Engineer: The nanobody covers a patch of helix, strand and loop on a bacterial AMP-binding enzyme, where charged and nonpolar side chains mingle.

The target is: PEGRLIVEGRSKDVINRGGEKIPVEEIENLLLGHPLIRDVALVALADELLGERSCACVLAHGEQVDLASINAWLRERGLAAYKLPDRLQVLREFPLTRLGKVNRKALAEQVLAL

The starting binder is: QVQLVESGGSLVQPGGSLRLSCAASGRTSSIVAVGWFRQAPGKEREFVAAINWPGDETNYADSAKGRFTLSRDNTKNTVYLQMNSLKPDDTAVYYCAARGLRKGGEYRYGYNYWGQGTQVTVSS

Structure prediction before any mutation:
């Protein structure tokens, strides 16, 4: 279980959305400032058309958030339109690795199975 | 890297008011949001309110709406929780927590930094 076997996945700071490089950390850091959001992970979902699409997986502070409202909020904070998440998934918890970090692969698999 | 110190917890009568402070120090430029949480004896820690670091957007738990106000003094890196119309059910240890910027950037445990807590007791 050496982390180097999945370094690209664990160090993946970019979602390749049809050739557009979507910066994961930039978007997560913006969303972490949203008062309705308790936690966030932006993950890549396999997509037949684009190769990957982005999904903002969000733990909320009780109230619902939706994709349109989150994307408007991000635009108000300067995020370029092509970087906006393609999907939003509200969850109650994230799957974690044995090191206690968000397991992004497991999360993406969970979201695709919904 | 970020230290948070709560203050202002006290014994107050029902209907009373109290202002809690959360003073942030260290690498405060890395803070993106601050939240208040509380924990009564034998209960799980629960969300009370959150404010973004610029101080212009807030969110309140239902139990706090209309009674509590969260604000930030940018000159002192301090967040205030003004609590009005206090009820016995508000008795708890109140914790301030901060969410920091991610860099390199994997750690997802909700809020990264936590204060030691300040006791609020509402009793007649």
């Amino acid at each position: 279980p050496e982390g180097r076997l999945i370094v690209e996945g664990r160090s993946k700071d970019v979602i390749n959305r049809g050739g557009e490089k979507i910066p994961v950390e930039e978007i997560e850091n913006l969303l972490l400032g949203h008062p309705l959001i308790r936690d966030v992970a932006l993950v890549a979902l396999a997509d037949e058309l684009l190769g990957e699409r982005s999904c903002a997986c969000v733990l909320a502070h009780g109230e619902q958030v939706d994709l349109a409202s989150i994307n408007a909020w991000l635009r108000e904070r300067g995020l370029a339109a092509y970087k906006l998440p393609d999907r939003l998934q509200v969850l109650r918890e994230f799957p974690l690795t044995r090191l206690g970090k968000v397991n992004r692969k497991a999360l993406a698999e969970q979201v695709l199975a919904l | 890297q970020v230290q948070l110190v709560e203050s202002g917890g006290s014994l107050v009568q029902p209907g009373g008011s109290l202002r809690l402070s959360c003073a942030a120090s260290g690498r405060t430029s890395s803070i993106v949001a601050v939240g208040w949480f509380r924990q009564a004896p034998g209960k799980e820690r629960e969300f009370v309110a959150a404010i973004n670091w610029p101080g212009d957007e807030t969110n309140y738990a239902d139990s706090a709406k209309g009674r509590f106000t969260l604000s930030r003094d940018n000159t002192k890196n301090t967040v205030y929780l003004q609590m009005n119309s206090l009820k016995p059910d508000d008795t708890a240890v109140y914790y301030c927590a901060a969410r920091g910027l991610r860099k390199g950037g994997e750690y997802r445990y909700g809020y990264n930094y936590w204060g030691q807590g300040t006791q609020v007791t509402v009793s007649s």

Analyst: Every structure and outcome here is a computational prediction, and none comes from an assay. Numbering is sequential along each chain, with no antibody scheme. Each design is compared with the template, the best binder so far.

Engineer: What do the CDR3 mutations G105Y, R108K and Y109D do?

Analyst: G105 grazes target E25, Y109 grazes target D39 and G100, and R108 has no steady partner. Predicted binding is far weaker. No reliable pose emerges, and no single mutation can be blamed.

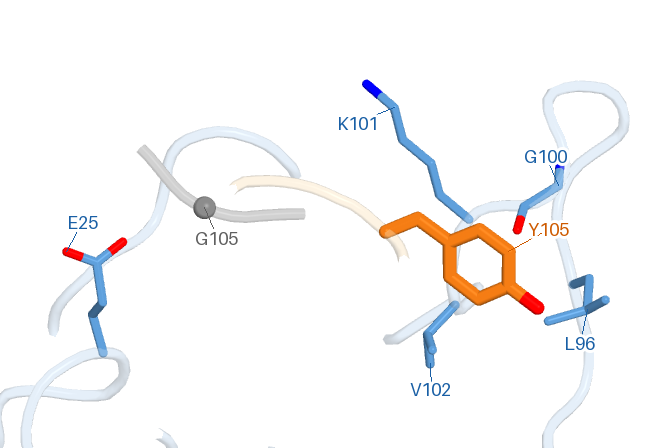
G105Y is overlaid on the template's pose near target E25 and K101, with the old side chain gray, the new orange and target residues blue. Here and below, any dashes link polar atoms that lie close in one sampled model; the discussion ignores those that don't recur across predictions.

Engineer: And R99F, also in CDR3?

Analyst: R99 rests on target L32, hydrogen-bonds to R38's backbone and forms a salt bridge with D39. The calculation strongly disfavors the mutation. The pose is uncertain, plausibly because phenylalanine offers neither charge nor side-chain hydrogen bonds.

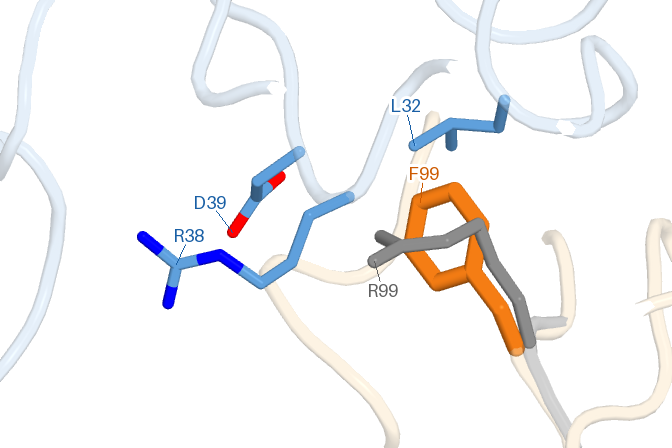
R99F is overlaid near target L32, R38 and D39.

Engineer: How about N59Q, R108M and G110I?

Analyst: N59 in CDR2 touches target P35 and L36 and hydrogen-bonds to P35's backbone. R108 is free, while G110's backbone bonds to target D39. This design is far inferior by the score and lacks a dependable pose. Isoleucine may distort the loop at 110, but its effect is not isolated.

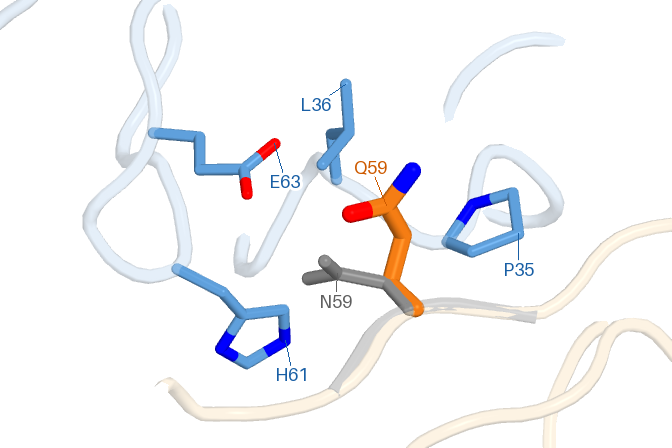
N59Q is overlaid near target P35 and L36.

Engineer: What happens with T58L in CDR2?

Analyst: T58 only brushes target P35. Replacing it is predicted to be very damaging. The binder has no clear placement, which so slight a contact does not explain.

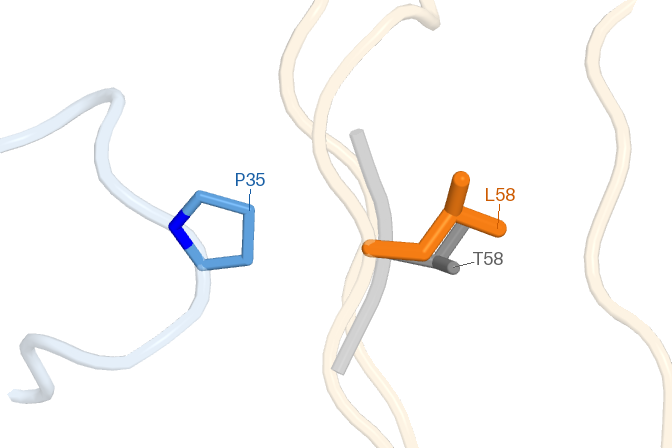
T58L is overlaid beside target P35.

Engineer: And K103S in CDR3?

Analyst: K103 hydrogen-bonds to target E25 through its backbone. Predicted binding is much weaker, with no trustworthy pose. Serine could make that same bond, so losing positive charge near an acidic helix may be the cause.

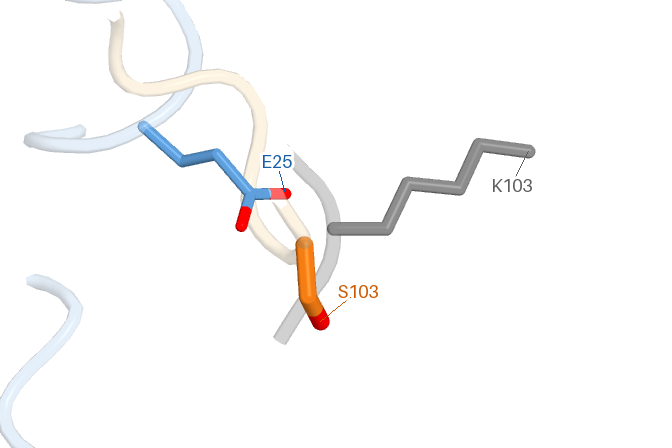
K103S is overlaid beside target E25.

Engineer: What does A33F do in CDR1?

Analyst: A33 just reaches target L32 and G33. The calculation heavily disfavors phenylalanine and settles on no firm pose. The rigid ring is probably too bulky there.

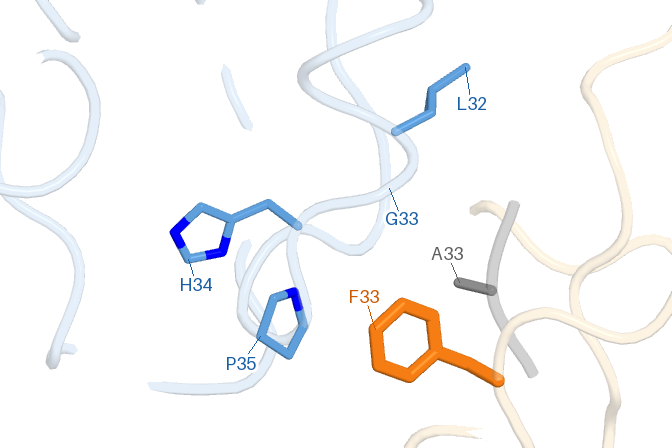
A33F is shown with target L32, G33 and P35.

Engineer: And Y109N alone?

Analyst: Y109 lightly touches target D39 and G100. The design is far inferior by the score, and its placement is unresolved. Those faint contacts do not account for the loss.

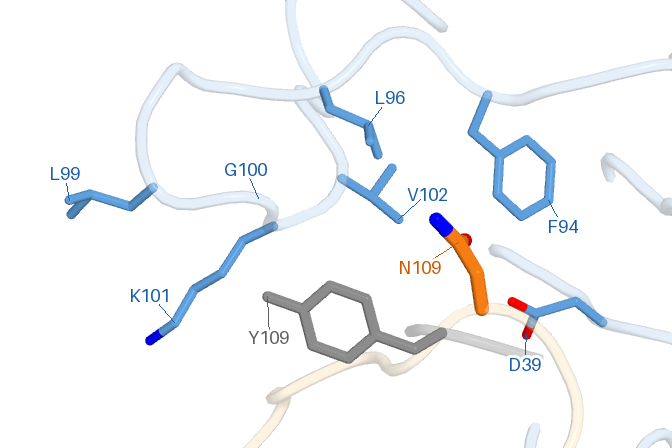
Y109N is shown with target D39, L96 and G100.

Engineer: What about A33L?

Analyst: Again, the alanine skims target L32 and G33. Predicted binding is stronger, and this becomes the template. Leucine lies against target G33 and P35, apparently filling space that alanine leaves empty and phenylalanine cannot fit.

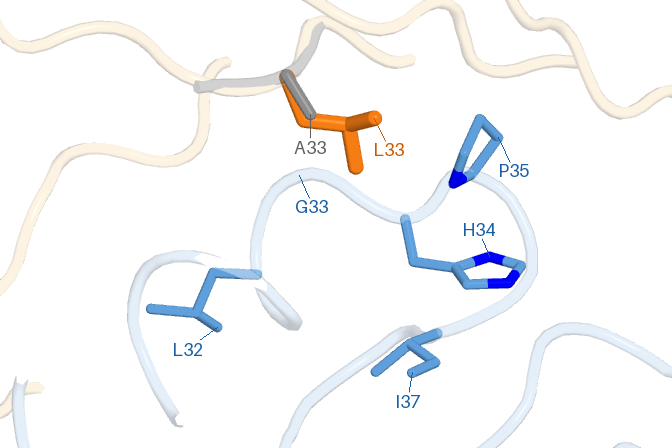
A33L is shown with target G33 and P35.

Engineer: How does Y109P fare?

Analyst: In this template, Y109 leans on target L59, F94 and L96. The calculation favors proline, which is carried forward. It sits against target L96 and V102, while binder Y107 gains a backbone-to-backbone hydrogen bond with V102 and binder R108 bonds to target L99's backbone. Proline may hold CDR3 in a shape that helps its neighbors engage.

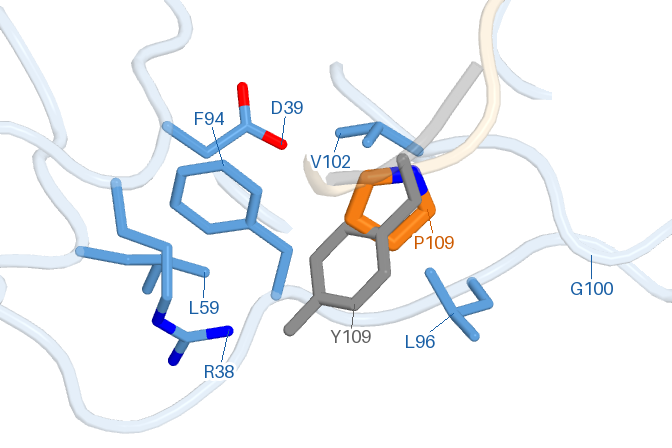
Y109P is shown with target F94, L96 and V102.

Engineer: And L33R?

Analyst: L33 covers target G33 and P35. Arginine is predicted to be highly damaging. It touches target R38 and bonds to the backbones of L32, I37 and R38, but binder R99 loses its bond to R38. Binder F37 and A50 also part from target H61 and P35, respectively. The arginines probably compete for one site.

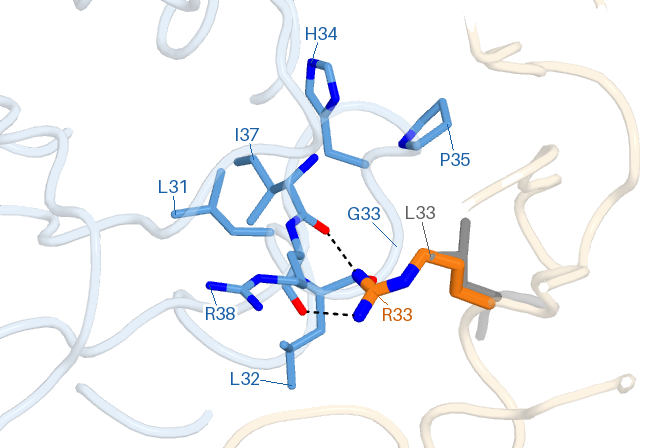
L33R is shown with target L32, I37 and R38.

Engineer: What of A50L, N52Y and R102L together?

Analyst: In CDR2, A50 rests on target P35, and N52 grazes G33 and P35. R102 in CDR3 forms salt bridges with target E28 and D39, touches L32, and hydrogen-bonds with N29 and V40, close to the like-charged R104. Predicted binding is far weaker, without a credible pose. Losing the salt bridges is a likely cause, though crowding in CDR2 could contribute.

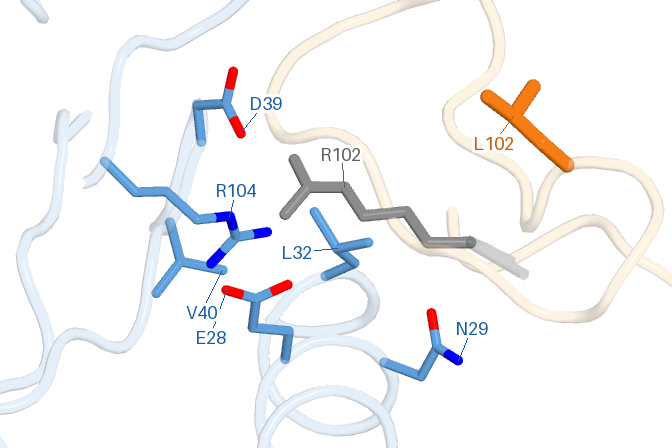
R102L is overlaid near target E28, L32 and D39.

Engineer: And A50T, L101P and P109S?

Analyst: A50 meets target P35, L101 meets target N29, and P109 meets target L96 and V102. The set is predicted to be tolerated, with little change, so the template stays. T50 adds a hydrogen bond to P35's backbone, P101 still touches N29, and S109 has no lasting contact. Binder L33 also leaves target G33. Gains and losses may cancel.

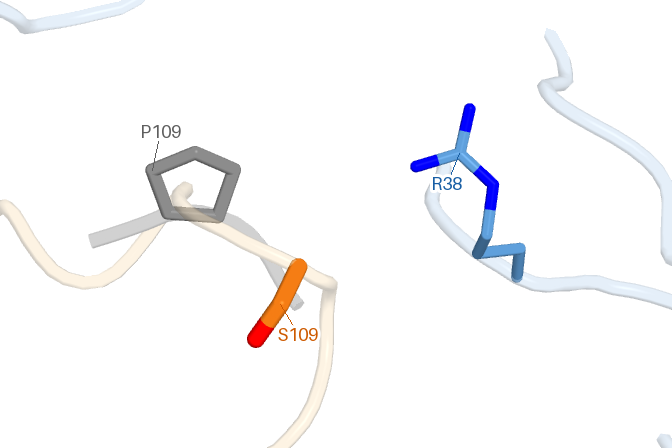
P109S is shown near target R38, with the template laid onto the new pose.

Engineer: What does R102N do by itself?

Analyst: R102 is the arginine bridging target E28 and D39. The design is much inferior by the score. Asparagine hydrogen-bonds to E28 and keeps the backbone bond to N29, and binder Y107 picks up D39. Neutral bonds apparently cannot replace arginine's charge and reach.

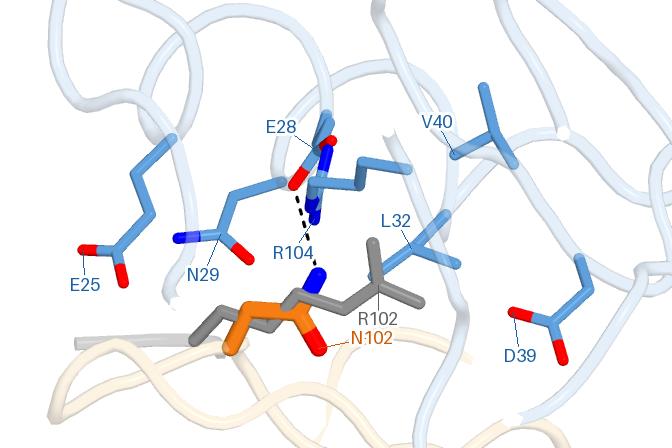
R102N is shown with target E28, N29 and D39.

Engineer: And R99K?

Analyst: R99 now hydrogen-bonds to the backbones of target L32, I37 and R38 and lies against L32 and R38. Lysine is favored by the calculation and joins the template. It keeps those contacts, so they do not explain the gain. Its compact charged tip may suit the backbone carbonyls better, and binder E57 no longer sits near the like-charged target E76.

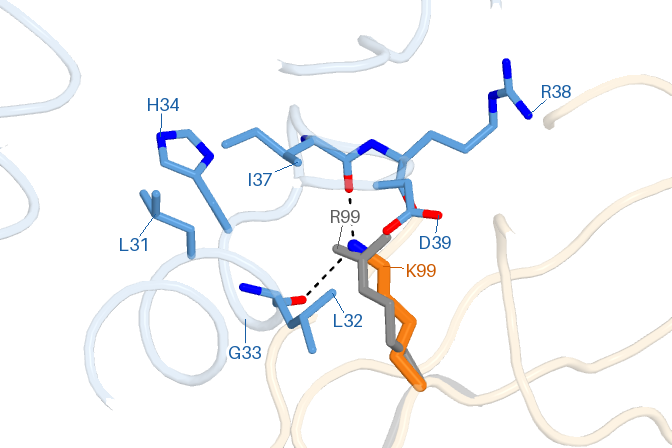
R99K is shown with target L32, I37 and R38.

Engineer: How about D56G, N59A and Y107H?

Analyst: D56 in CDR2 has no regular partner, and N59 still bonds to target P35 and touches L36. Y107 in CDR3 bonds to the backbones of target V40 and V102 and rests on V102 and R104. Predicted binding is stronger, and all three mutations are kept.

G56 stays free, and A59 still touches P35 and L36. H107 hydrogen-bonds to target D39 and R104, nestles against D39, F94 and V102, and retains the V102 backbone bond. Binder N52 gains contacts with target G33 and W73, and binder K103 with target E25, while binder E57 loses its P35 contact and W73 hydrogen bond. Histidine may suit this charged patch, but the credit cannot be divided.

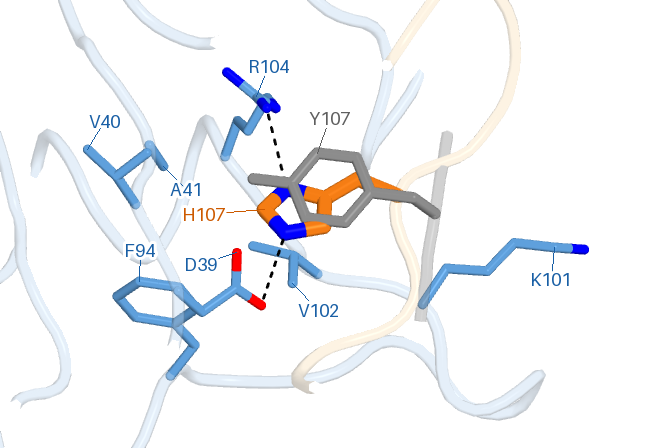
Y107H is shown with target D39, F94, V102 and R104.

Engineer: And Y111E in CDR3?

Analyst: Y111 lies against target R38 and H61 and hydrogen-bonds to H61. The calculation disfavors the mutation. Glutamate finds no stable partner, binder K99 loses its bond to target L32, and binder D62 nears the like-charged target E63, although binder F37 regains H61. Losing the ring's packing probably matters.

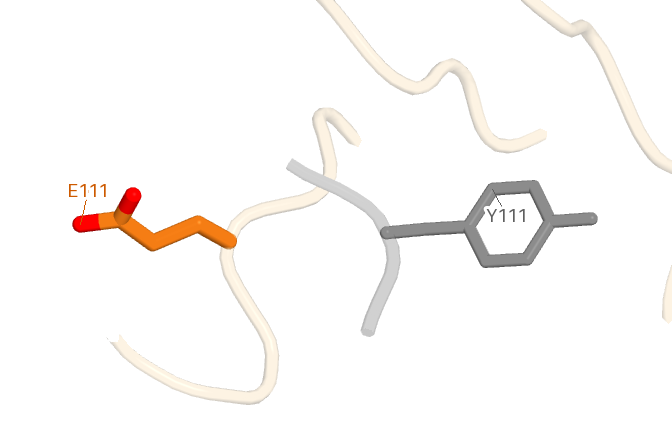
Y111E is shown with the template laid onto the new pose and no target residue near enough to draw.

Engineer: Which design is best overall?

Analyst: The one carrying A33L, D56G, N59A, R99K, Y107H and Y109P. It is far superior to the start by the score, and its predicted interface is confident.

Its sequence is: QVQLVESGGSLVQPGGSLRLSCAASGRTSSIVLVGWFRQAPGKEREFVAAINWPGGETAYADSAKGRFTLSRDNTKNTVYLQMNSLKPDDTAVYYCAAKGLRKGGEHRPGYNYWGQGTQVTVSS

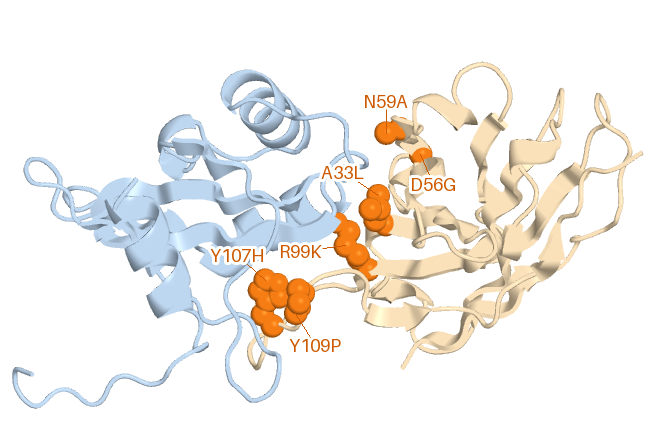
The whole final complex has the target pale blue, the binder pale orange and the mutated side chains as orange spheres.

Engineer: So what does this target want from a binder?

Analyst: The predictions favor positive charge in CDR3: arginine at 102 between target E28 and D39, lysine at 99 against the backbones of target L32, I37 and R38, and lysine at 103 near target E25. They favor moderate nonpolar side chains for packing, with leucine at 33 over target G33 and P35, and proline at 109 against target L96 and V102. Tyrosine at 111 suits target R38 and H61. Histidine at 107, alanine at 59 and glycine at 110 have support only from combined mutations.

The calculation disfavors phenylalanine or arginine at binder position 33, leucine at 58, asparagine at 109, glutamate at 111, and the neutral replacements tried at 99, 102 and 103.